User: The target is a DUF2493 domain-containing protein from Xanthocytophaga.

Target sequence: MRLAITGSRSIQECAELQEELERLPITEMIHGGAAGVDQLAAAWAISKGIKVTEIKPDYTTYGAGAPHIRNSEIVKQADKVLACWDGESKGTASTIKKAEANGKLLKVITYKPEKQIEQPPEQLELW

Starting nanobody, numbered sequentially: EVQLVESGGGLVQAGGSLRLSCVASGITYGLDFAAWYRQPPGNERDWVATIYDDETDYADSVKGRFTVSRDNAKNTLYLQMNSLEPEDTATYYCWDDINFIWGQGTLVTVSS

Here is the predicted structure of the unmutated complex.
Amino acid sequence: MRLAITGSRSIQECAELQEELERLPITEMIHGGAAGVDQLAAAWAISKGIKVTEIKPDYTTYGAGAPHIRNSEIVKQADKVLACWDGESKGTASTIKKAEANGKLLKVITYKPEKQIEQPPEQLELW
Amino acid sequence: EVQLVESGGGLVQAGGSLRLSCVASGITYGLDFAAWYRQPPGNERDWVATIYDDETDYADSVKGRFTVSRDNAKNTLYLQMNSLEPEDTATYYCWDDINFIWGQGTLVTVSS
């Protein structure tokens, strides 16, 4: 199964993500190269010897819209999409919509960072 | 089933203007994540403009001349094209970035 990973930059650890990944028959992991969830999933896949494909935004071609176009390419290439979402990031929300509309959404793991009193920095224009 | 239908193409003199429309049917969200692309004769399809929620962006070749907009009440995406040049000659396509659906295209020909 070619699995796409999408998720919030604010999530720096998520045990449930690792648990889900361990039980899936993954042959290739596809991610967008963002901080947070993408890096967690990529590191896990590398440790298992799973093929990792990173699709980075092409800002030269698409300008500020590049993350959105990149997210569409991720969903198109994948068989299923697994999301790990803080409930707030808009880039993850839009990728979930795309996966759902195309019948590829496997699961959304909702995860709130342990620092519930402090708001993590958000750079919404990139996600 | 989502369908996109472009209109408003035609023949125009250099320096002229055209307004393209893309009407969507079968959608439940509106055109929240949509784009315009174009395919010049004998070339590949190139990105022109994106409208993603309230944010717009443009290819360098059309900045300041083209404006993308939408009316979700009418499920319609627009492309206002001003100061047209012969290099803008192409078939213009509407793209729904939620459902990954193309329109049929509308031909724009800009004569010198």

All structures and outcomes here come from computation, not measurement.

What does p.Tyr52His + p.Phe100Met do to the nanobody?

Advisor: Tyr52 in CDR2 touches target His68 and Ser94, hydrogen-bonding to Ser94 and Lys98. Phe100 in CDR3 rests against target Ser72, Val75, Lys76 and Asn102. Predicted affinity holds steady, and the start remains the baseline. His52 hydrogen-bonds to His68 and Met100 keeps the same partners, which may offset the lost bonds.

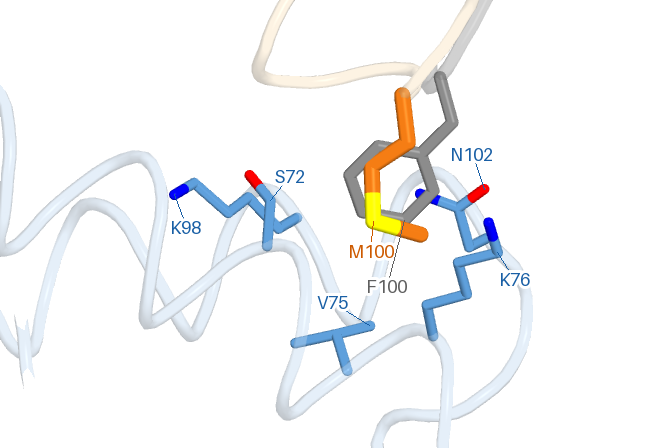
Edit p.Phe100Met near target Val75, Lys76 and Asn102, with the old side chain gray, the new one orange and target residues blue. Each close-up shows one of several predicted models, with close polar atoms joined by dashes; some don't hold up in repeat predictions, and the text doesn't count them.

User: What about p.Asp57Lys?

Advisor: Asp57 in CDR2 touches target Ala64. Predicted affinity falls sharply, and no reliable complex emerges. A long, positive side chain may suit this small nonpolar contact poorly.

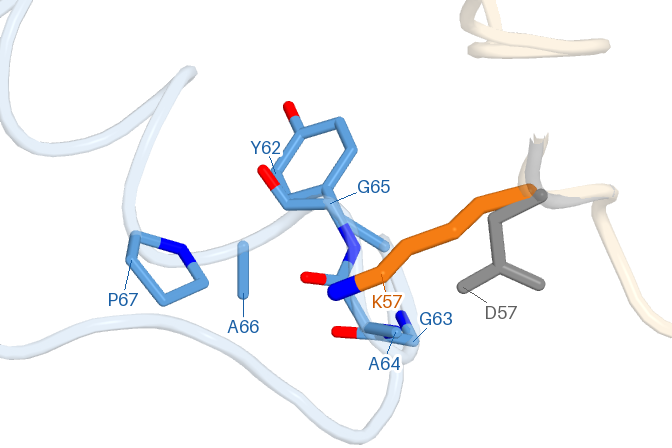
Edit p.Asp57Lys, overlaid on the earlier pose, beside target Ala64 and Gly65.

User: And p.Asp57Trp + p.Asp97Glu?

Advisor: Besides that Ala64 contact, the start has CDR3's Asp97 hydrogen-bonded to target Ser72 and salt-bridged to Lys98. The modelled interface improves greatly, making this the baseline. Trp57 spreads across target Ala64, Gly65 and His68, while Glu97 keeps the Ser72 bond without the bridge. Binder Trp95 also reaches target Lys76. Broader packing plausibly helps, though this design cannot separate the edits.

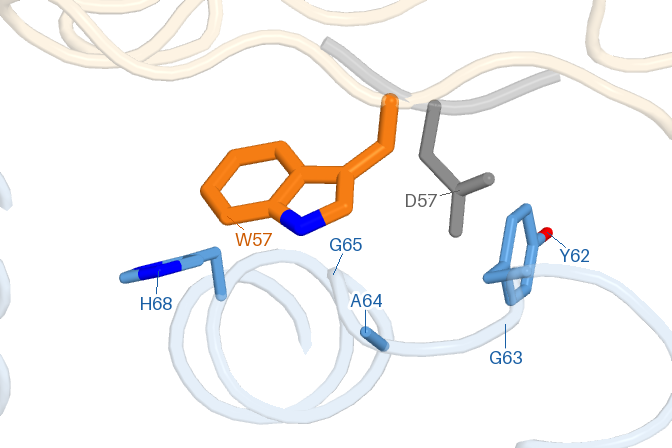
Edit p.Asp57Trp with target Ala64, Gly65 and His68.

User: How does p.Thr50Ile fare?

Advisor: Thr50 in CDR2 only grazes target Ile69. The design is a far poorer predicted binder, with no dependable placement. So slight a contact does not explain the loss.

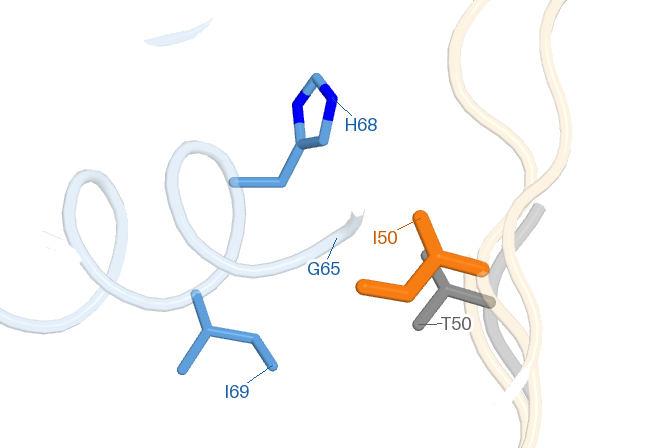
Edit p.Thr50Ile near target His68 and Ile69.

User: What happens with p.Ile98Val?

Advisor: Ile98 in CDR3 lies against target Lys97 and Lys98, and makes a backbone hydrogen bond with Asn102. The edit is predicted to impair binding severely, leaving the pose uncertain. Valine is one carbon shorter and may not reach enough of the lysines' hydrocarbon stems.

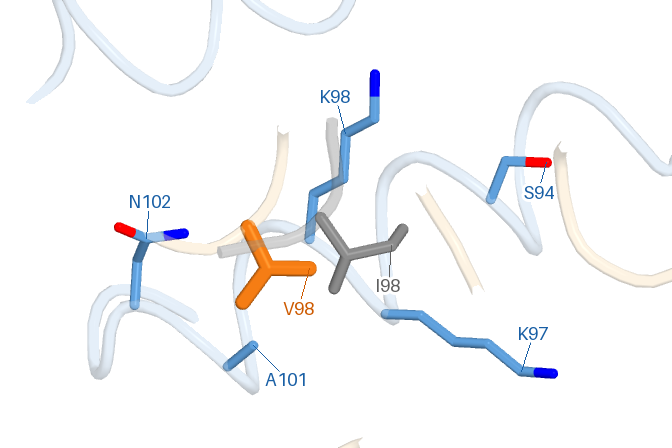
Edit p.Ile98Val near target Lys97, Lys98 and Asn102.

User: And p.Phe100Leu?

Advisor: In the baseline, Phe100 contacts target Ser72, Val75, Lys76, Lys98 and Asn102. The modelled interface deteriorates badly, and no trustworthy pose remains. Leucine is hydrophobic too, but its branched shape probably cannot cover the same patch.

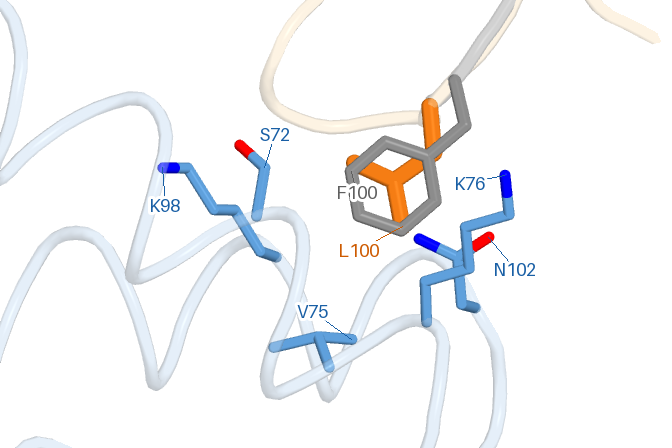
Edit p.Phe100Leu among target Ser72, Val75, Lys76, Lys98 and Asn102.

User: What does p.Tyr52Gln do?

Advisor: Tyr52 now sits against target His68 and Ser94 and hydrogen-bonds to the Lys90 backbone. Predicted affinity falls. Gln52 keeps His68 and bonds to target Lys98, but loses Ser94 and Lys90. Neighboring contacts shift, with binder Asp53 gaining a salt bridge to target Lys97 and Phe100 leaving target Ser72. A flexible amide may be a weak substitute for a flat ring.

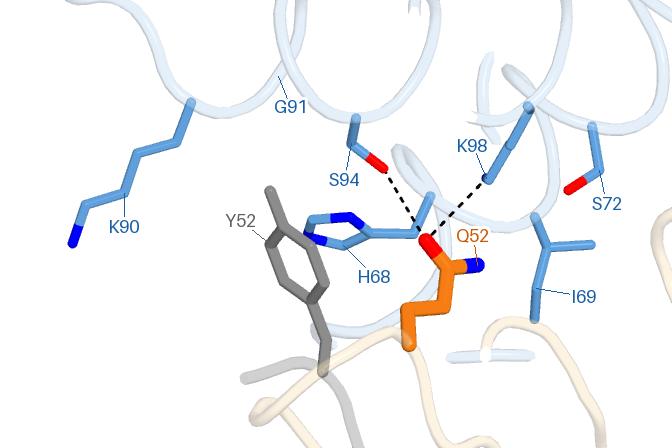
Edit p.Tyr52Gln near target His68, Lys90, Ser94 and Lys98.

User: What about p.Trp57Asp?

Advisor: Trp57 covers target Ala64, Gly65 and His68, and this edit restores aspartate while keeping binder Glu97. It is predicted to diminish binding drastically, with no credible complex. Tryptophan therefore matters in this background, probably through its broad packing surface.

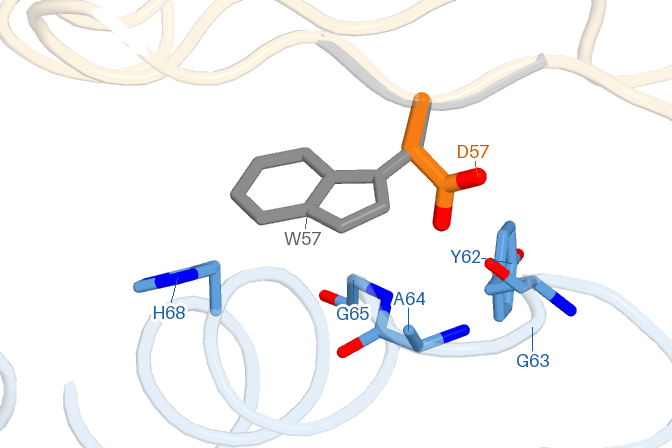
Edit p.Trp57Asp, overlaid on the earlier pose, near target Ala64, Gly65 and His68.

User: And p.Trp57Phe?

Advisor: This replaces the same tryptophan over target Ala64, Gly65 and His68. Predicted affinity is essentially unchanged, so Trp57 stays. Phe57 touches all three, suggesting that a single aromatic ring suffices. Glycine's lack of a side chain lets flat rings approach closely.

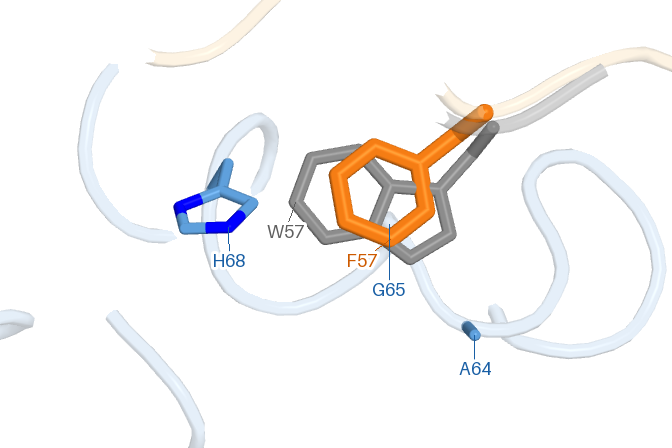
Edit p.Trp57Phe with target Ala64, Gly65 and His68.

User: How does p.Ile98Asp turn out?

Advisor: Ile98 leans on target Lys97 and Lys98, with its backbone bond to Asn102. The result is a much poorer predicted binder that cannot be placed reliably. Although aspartate complements lysine's charge, this result and valine's suggest that the position needs enough nonpolar bulk.

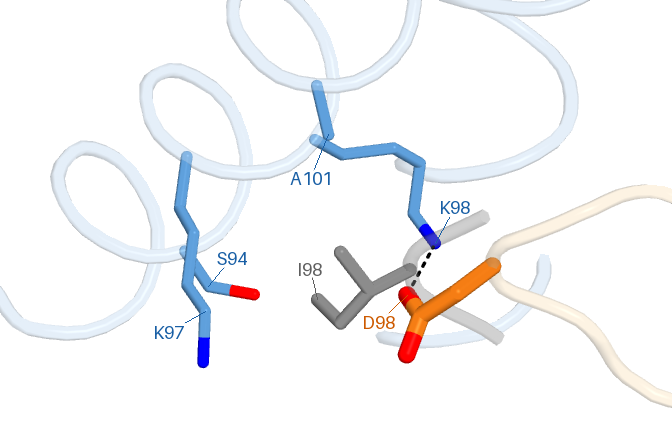
Edit p.Ile98Asp near target Lys97 and Lys98.

User: What about p.Tyr52His alone?

Advisor: Tyr52 contacts target His68, Ser94 and the Lys90 backbone. The modelled interface deteriorates. His52 hydrogen-bonds to target His68 and Ser94 and touches Lys98, yet its neighbors shift as they do with glutamine. That rearrangement may cost more than the new bonds supply.

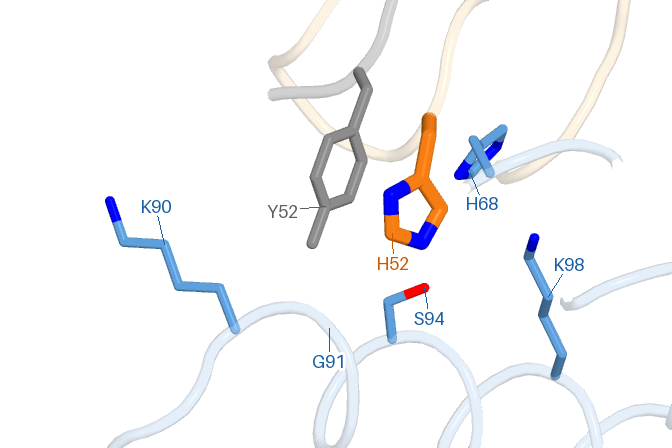
Edit p.Tyr52His near target His68, Ser94 and Lys98.

User: And p.Glu97Leu?

Advisor: Glu97 hydrogen-bonds to target Ser72. Predicted affinity falls steeply. Leu97 meets target Ile69 and makes backbone hydrogen bonds with Ser72 and Lys98, while binder Trp95 loses target Lys76. The added packing apparently cannot replace a carboxylate beside Ser72 and the positive Lys98.

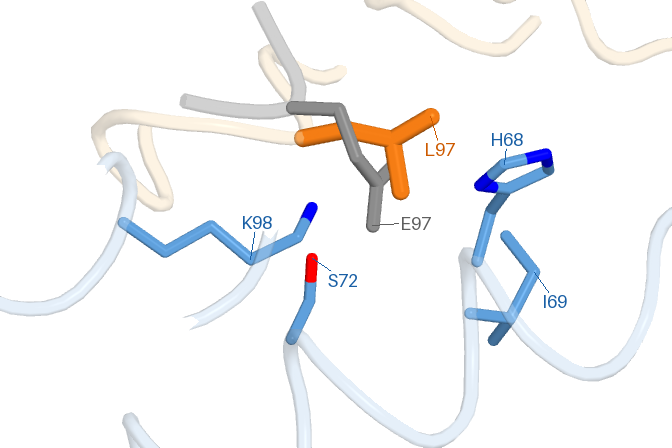
Edit p.Glu97Leu near target Ile69, Ser72 and Lys98.

User: What does p.Tyr52Phe do?

Advisor: It removes the hydroxyl that bonds to the target's Lys90 backbone from the ring lying against His68 and Ser94. The edit is predicted to boost binding and joins the baseline. Phe52 keeps both ring contacts, and binder Asp53 gains a salt bridge to Lys90. That pairing may be worth more than the hydroxyl's bond.

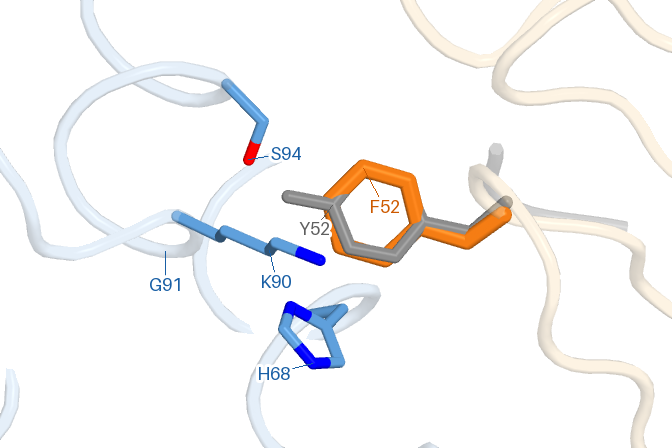
Edit p.Tyr52Phe near target His68, Lys90 and Ser94.

User: How about p.Phe52Leu + p.Phe100Met?

Advisor: Phe52 rests on target His68 and Ser94, and Phe100 on the patch around target Val75 and Lys76. Together the edits are predicted to impair binding heavily, with no convincing pose. Losing both rings may remove too much packing. Met100 is tolerated in the first design, but neither edit can be singled out here.

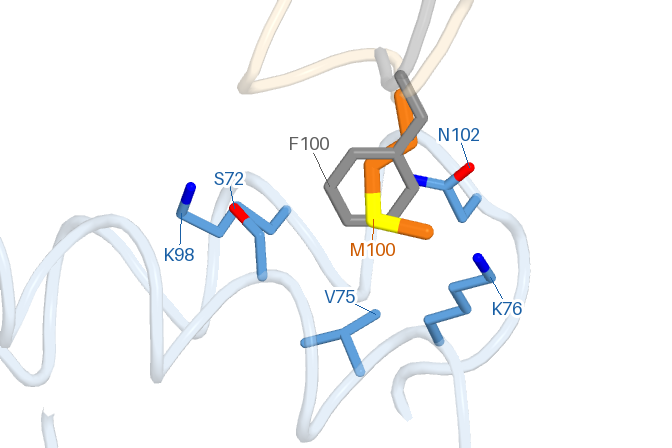
Edit p.Phe100Met near target Ser72, Val75, Lys76 and Asn102.

User: And p.Tyr29Phe + p.Phe52Tyr?

Advisor: Tyr29 in CDR1 just brushes target Ala101, while Phe52 contacts target His68 and Ser94. This design is a poorer predicted binder. Phe29 has no consistent partner, Tyr52 regains its Lys90 backbone bond, and framework Trp47 trades target Thr61 for Ile69. Undoing the earlier gain at position 52 could explain the drop, so the effect of Phe29 stays unclear.

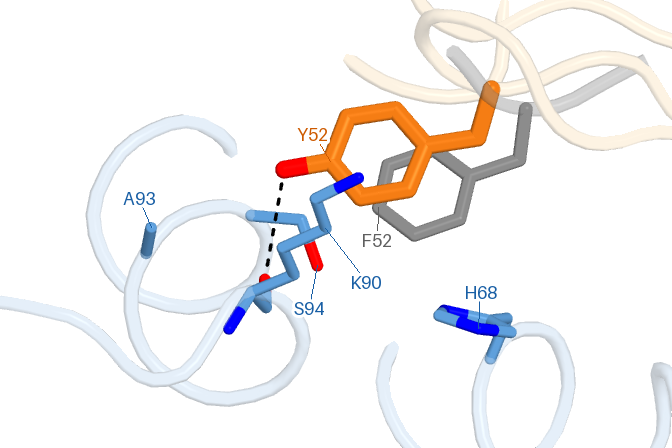
Edit p.Phe52Tyr near target His68, Lys90 and Ser94.

User: What happens with p.Glu97Arg?

Advisor: Glu97 holds the hydrogen bond to target Ser72. Predicted affinity falls a long way, and the pose becomes unreliable. Arginine brings bulk and positive charge near target Lys98, which fits the idea that this position prefers an acid.

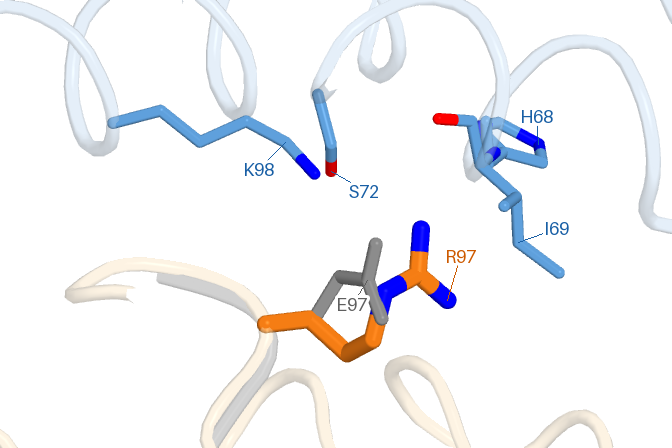
Edit p.Glu97Arg, overlaid on the earlier pose, near target Ser72 and Lys98.

User: What about p.Phe33Leu?

Advisor: Phe33 in CDR1 touches target His68 and Lys98. The modelled interface improves, and this becomes the baseline. Leu33 keeps only His68, binder Glu97 gains packing against target Ile69, and binder Trp95 loses target Lys76. The smaller side chain may let its neighbors settle better, though the contacts alone do not establish that.

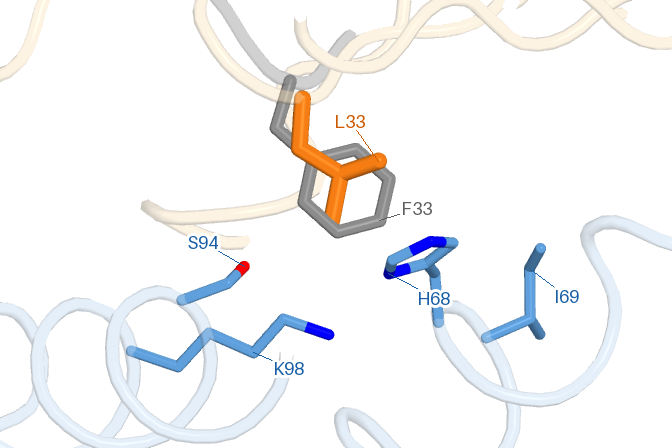
Edit p.Phe33Leu near target His68, Ile69 and Lys98.

User: And p.Phe52His?

Advisor: Phe52 now touches target His68, Lys90 and Ser94. Predicted affinity stays about level, so Phe52 is retained. His52 packs against and hydrogen-bonds to His68, perhaps compensating for the other contacts and for the lost bridge between binder Asp53 and target Lys90. Histidine's effect seems to depend on the surrounding residues.

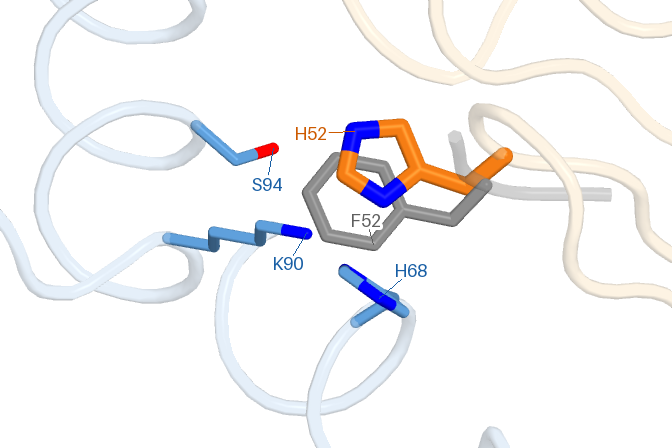
Edit p.Phe52His near target His68, Lys90 and Ser94.

User: How does p.Asp32Glu + p.Glu97Leu fare?

Advisor: Asp32 in CDR1 forms a salt bridge with target Lys97, while Glu97 touches target Ile69 and bonds to Ser72. The pair is predicted to diminish binding greatly. Glu32 preserves the bridge, and Leu97 keeps Ile69 with a backbone bond to Ser72, but binder Phe100 loses target Lys98. Leu97 is the likelier cause, given its earlier result alone.

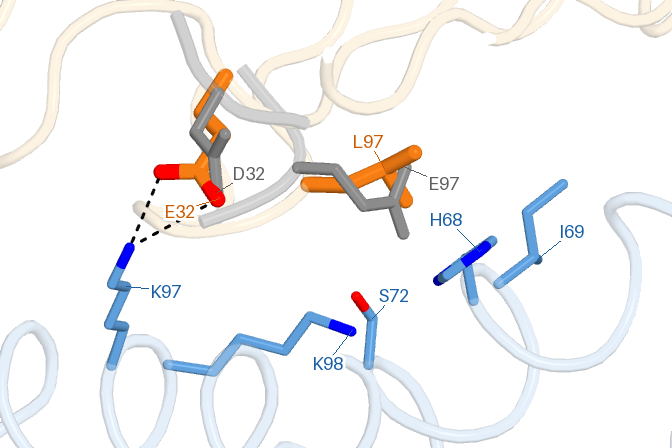
Edits p.Asp32Glu + p.Glu97Leu near target Ile69, Ser72, Lys97 and Lys98.

User: Which design is best overall?

Advisor: The baseline carrying p.Phe33Leu + p.Tyr52Phe + p.Asp57Trp + p.Asp97Glu is a far better predicted binder than the start, with a confidently modelled interface.

Final sequence: EVQLVESGGGLVQAGGSLRLSCVASGITYGLDLAAWYRQPPGNERDWVATIFDDETWYADSVKGRFTVSRDNAKNTLYLQMNSLEPEDTATYYCWDEINFIWGQGTLVTVSS

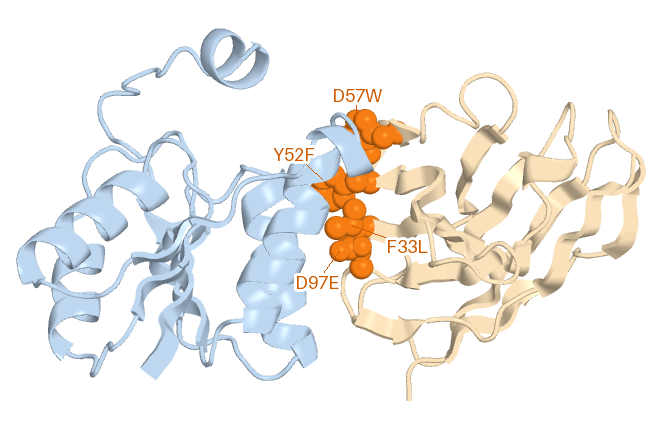
The whole final complex, with the target pale blue, the binder pale orange and side chains differing from the start as orange spheres.

User: What does this target want from a binder?

Advisor: The predictions favor nonpolar packing on a largely helical surface, with acids placed near its lysines. In CDR2, that means tryptophan or phenylalanine at 57 over target Ala64, Gly65 and His68, and phenylalanine at 52 against His68, Lys90 and Ser94, with histidine comparable in the final background. In CDR1, they prefer leucine to phenylalanine at 33. In CDR3, they favor glutamate at 97 beside target Ser72, isoleucine at 98 against the Lys97 and Lys98 stems, and phenylalanine at 100 by Val75 and Lys76.

The final model also pairs binder Asp32 with target Lys97, Asp53 with Lys90, and Tyr29 with Glu100, while framework Tyr37 and Trp47 meet target Tyr62. None of these binder residues is tested alone.

The predictions argue against charge at binder position 57, glutamine at 52, isoleucine at 50, leucine or arginine at 97, valine or aspartate at 98, and leucine at 100.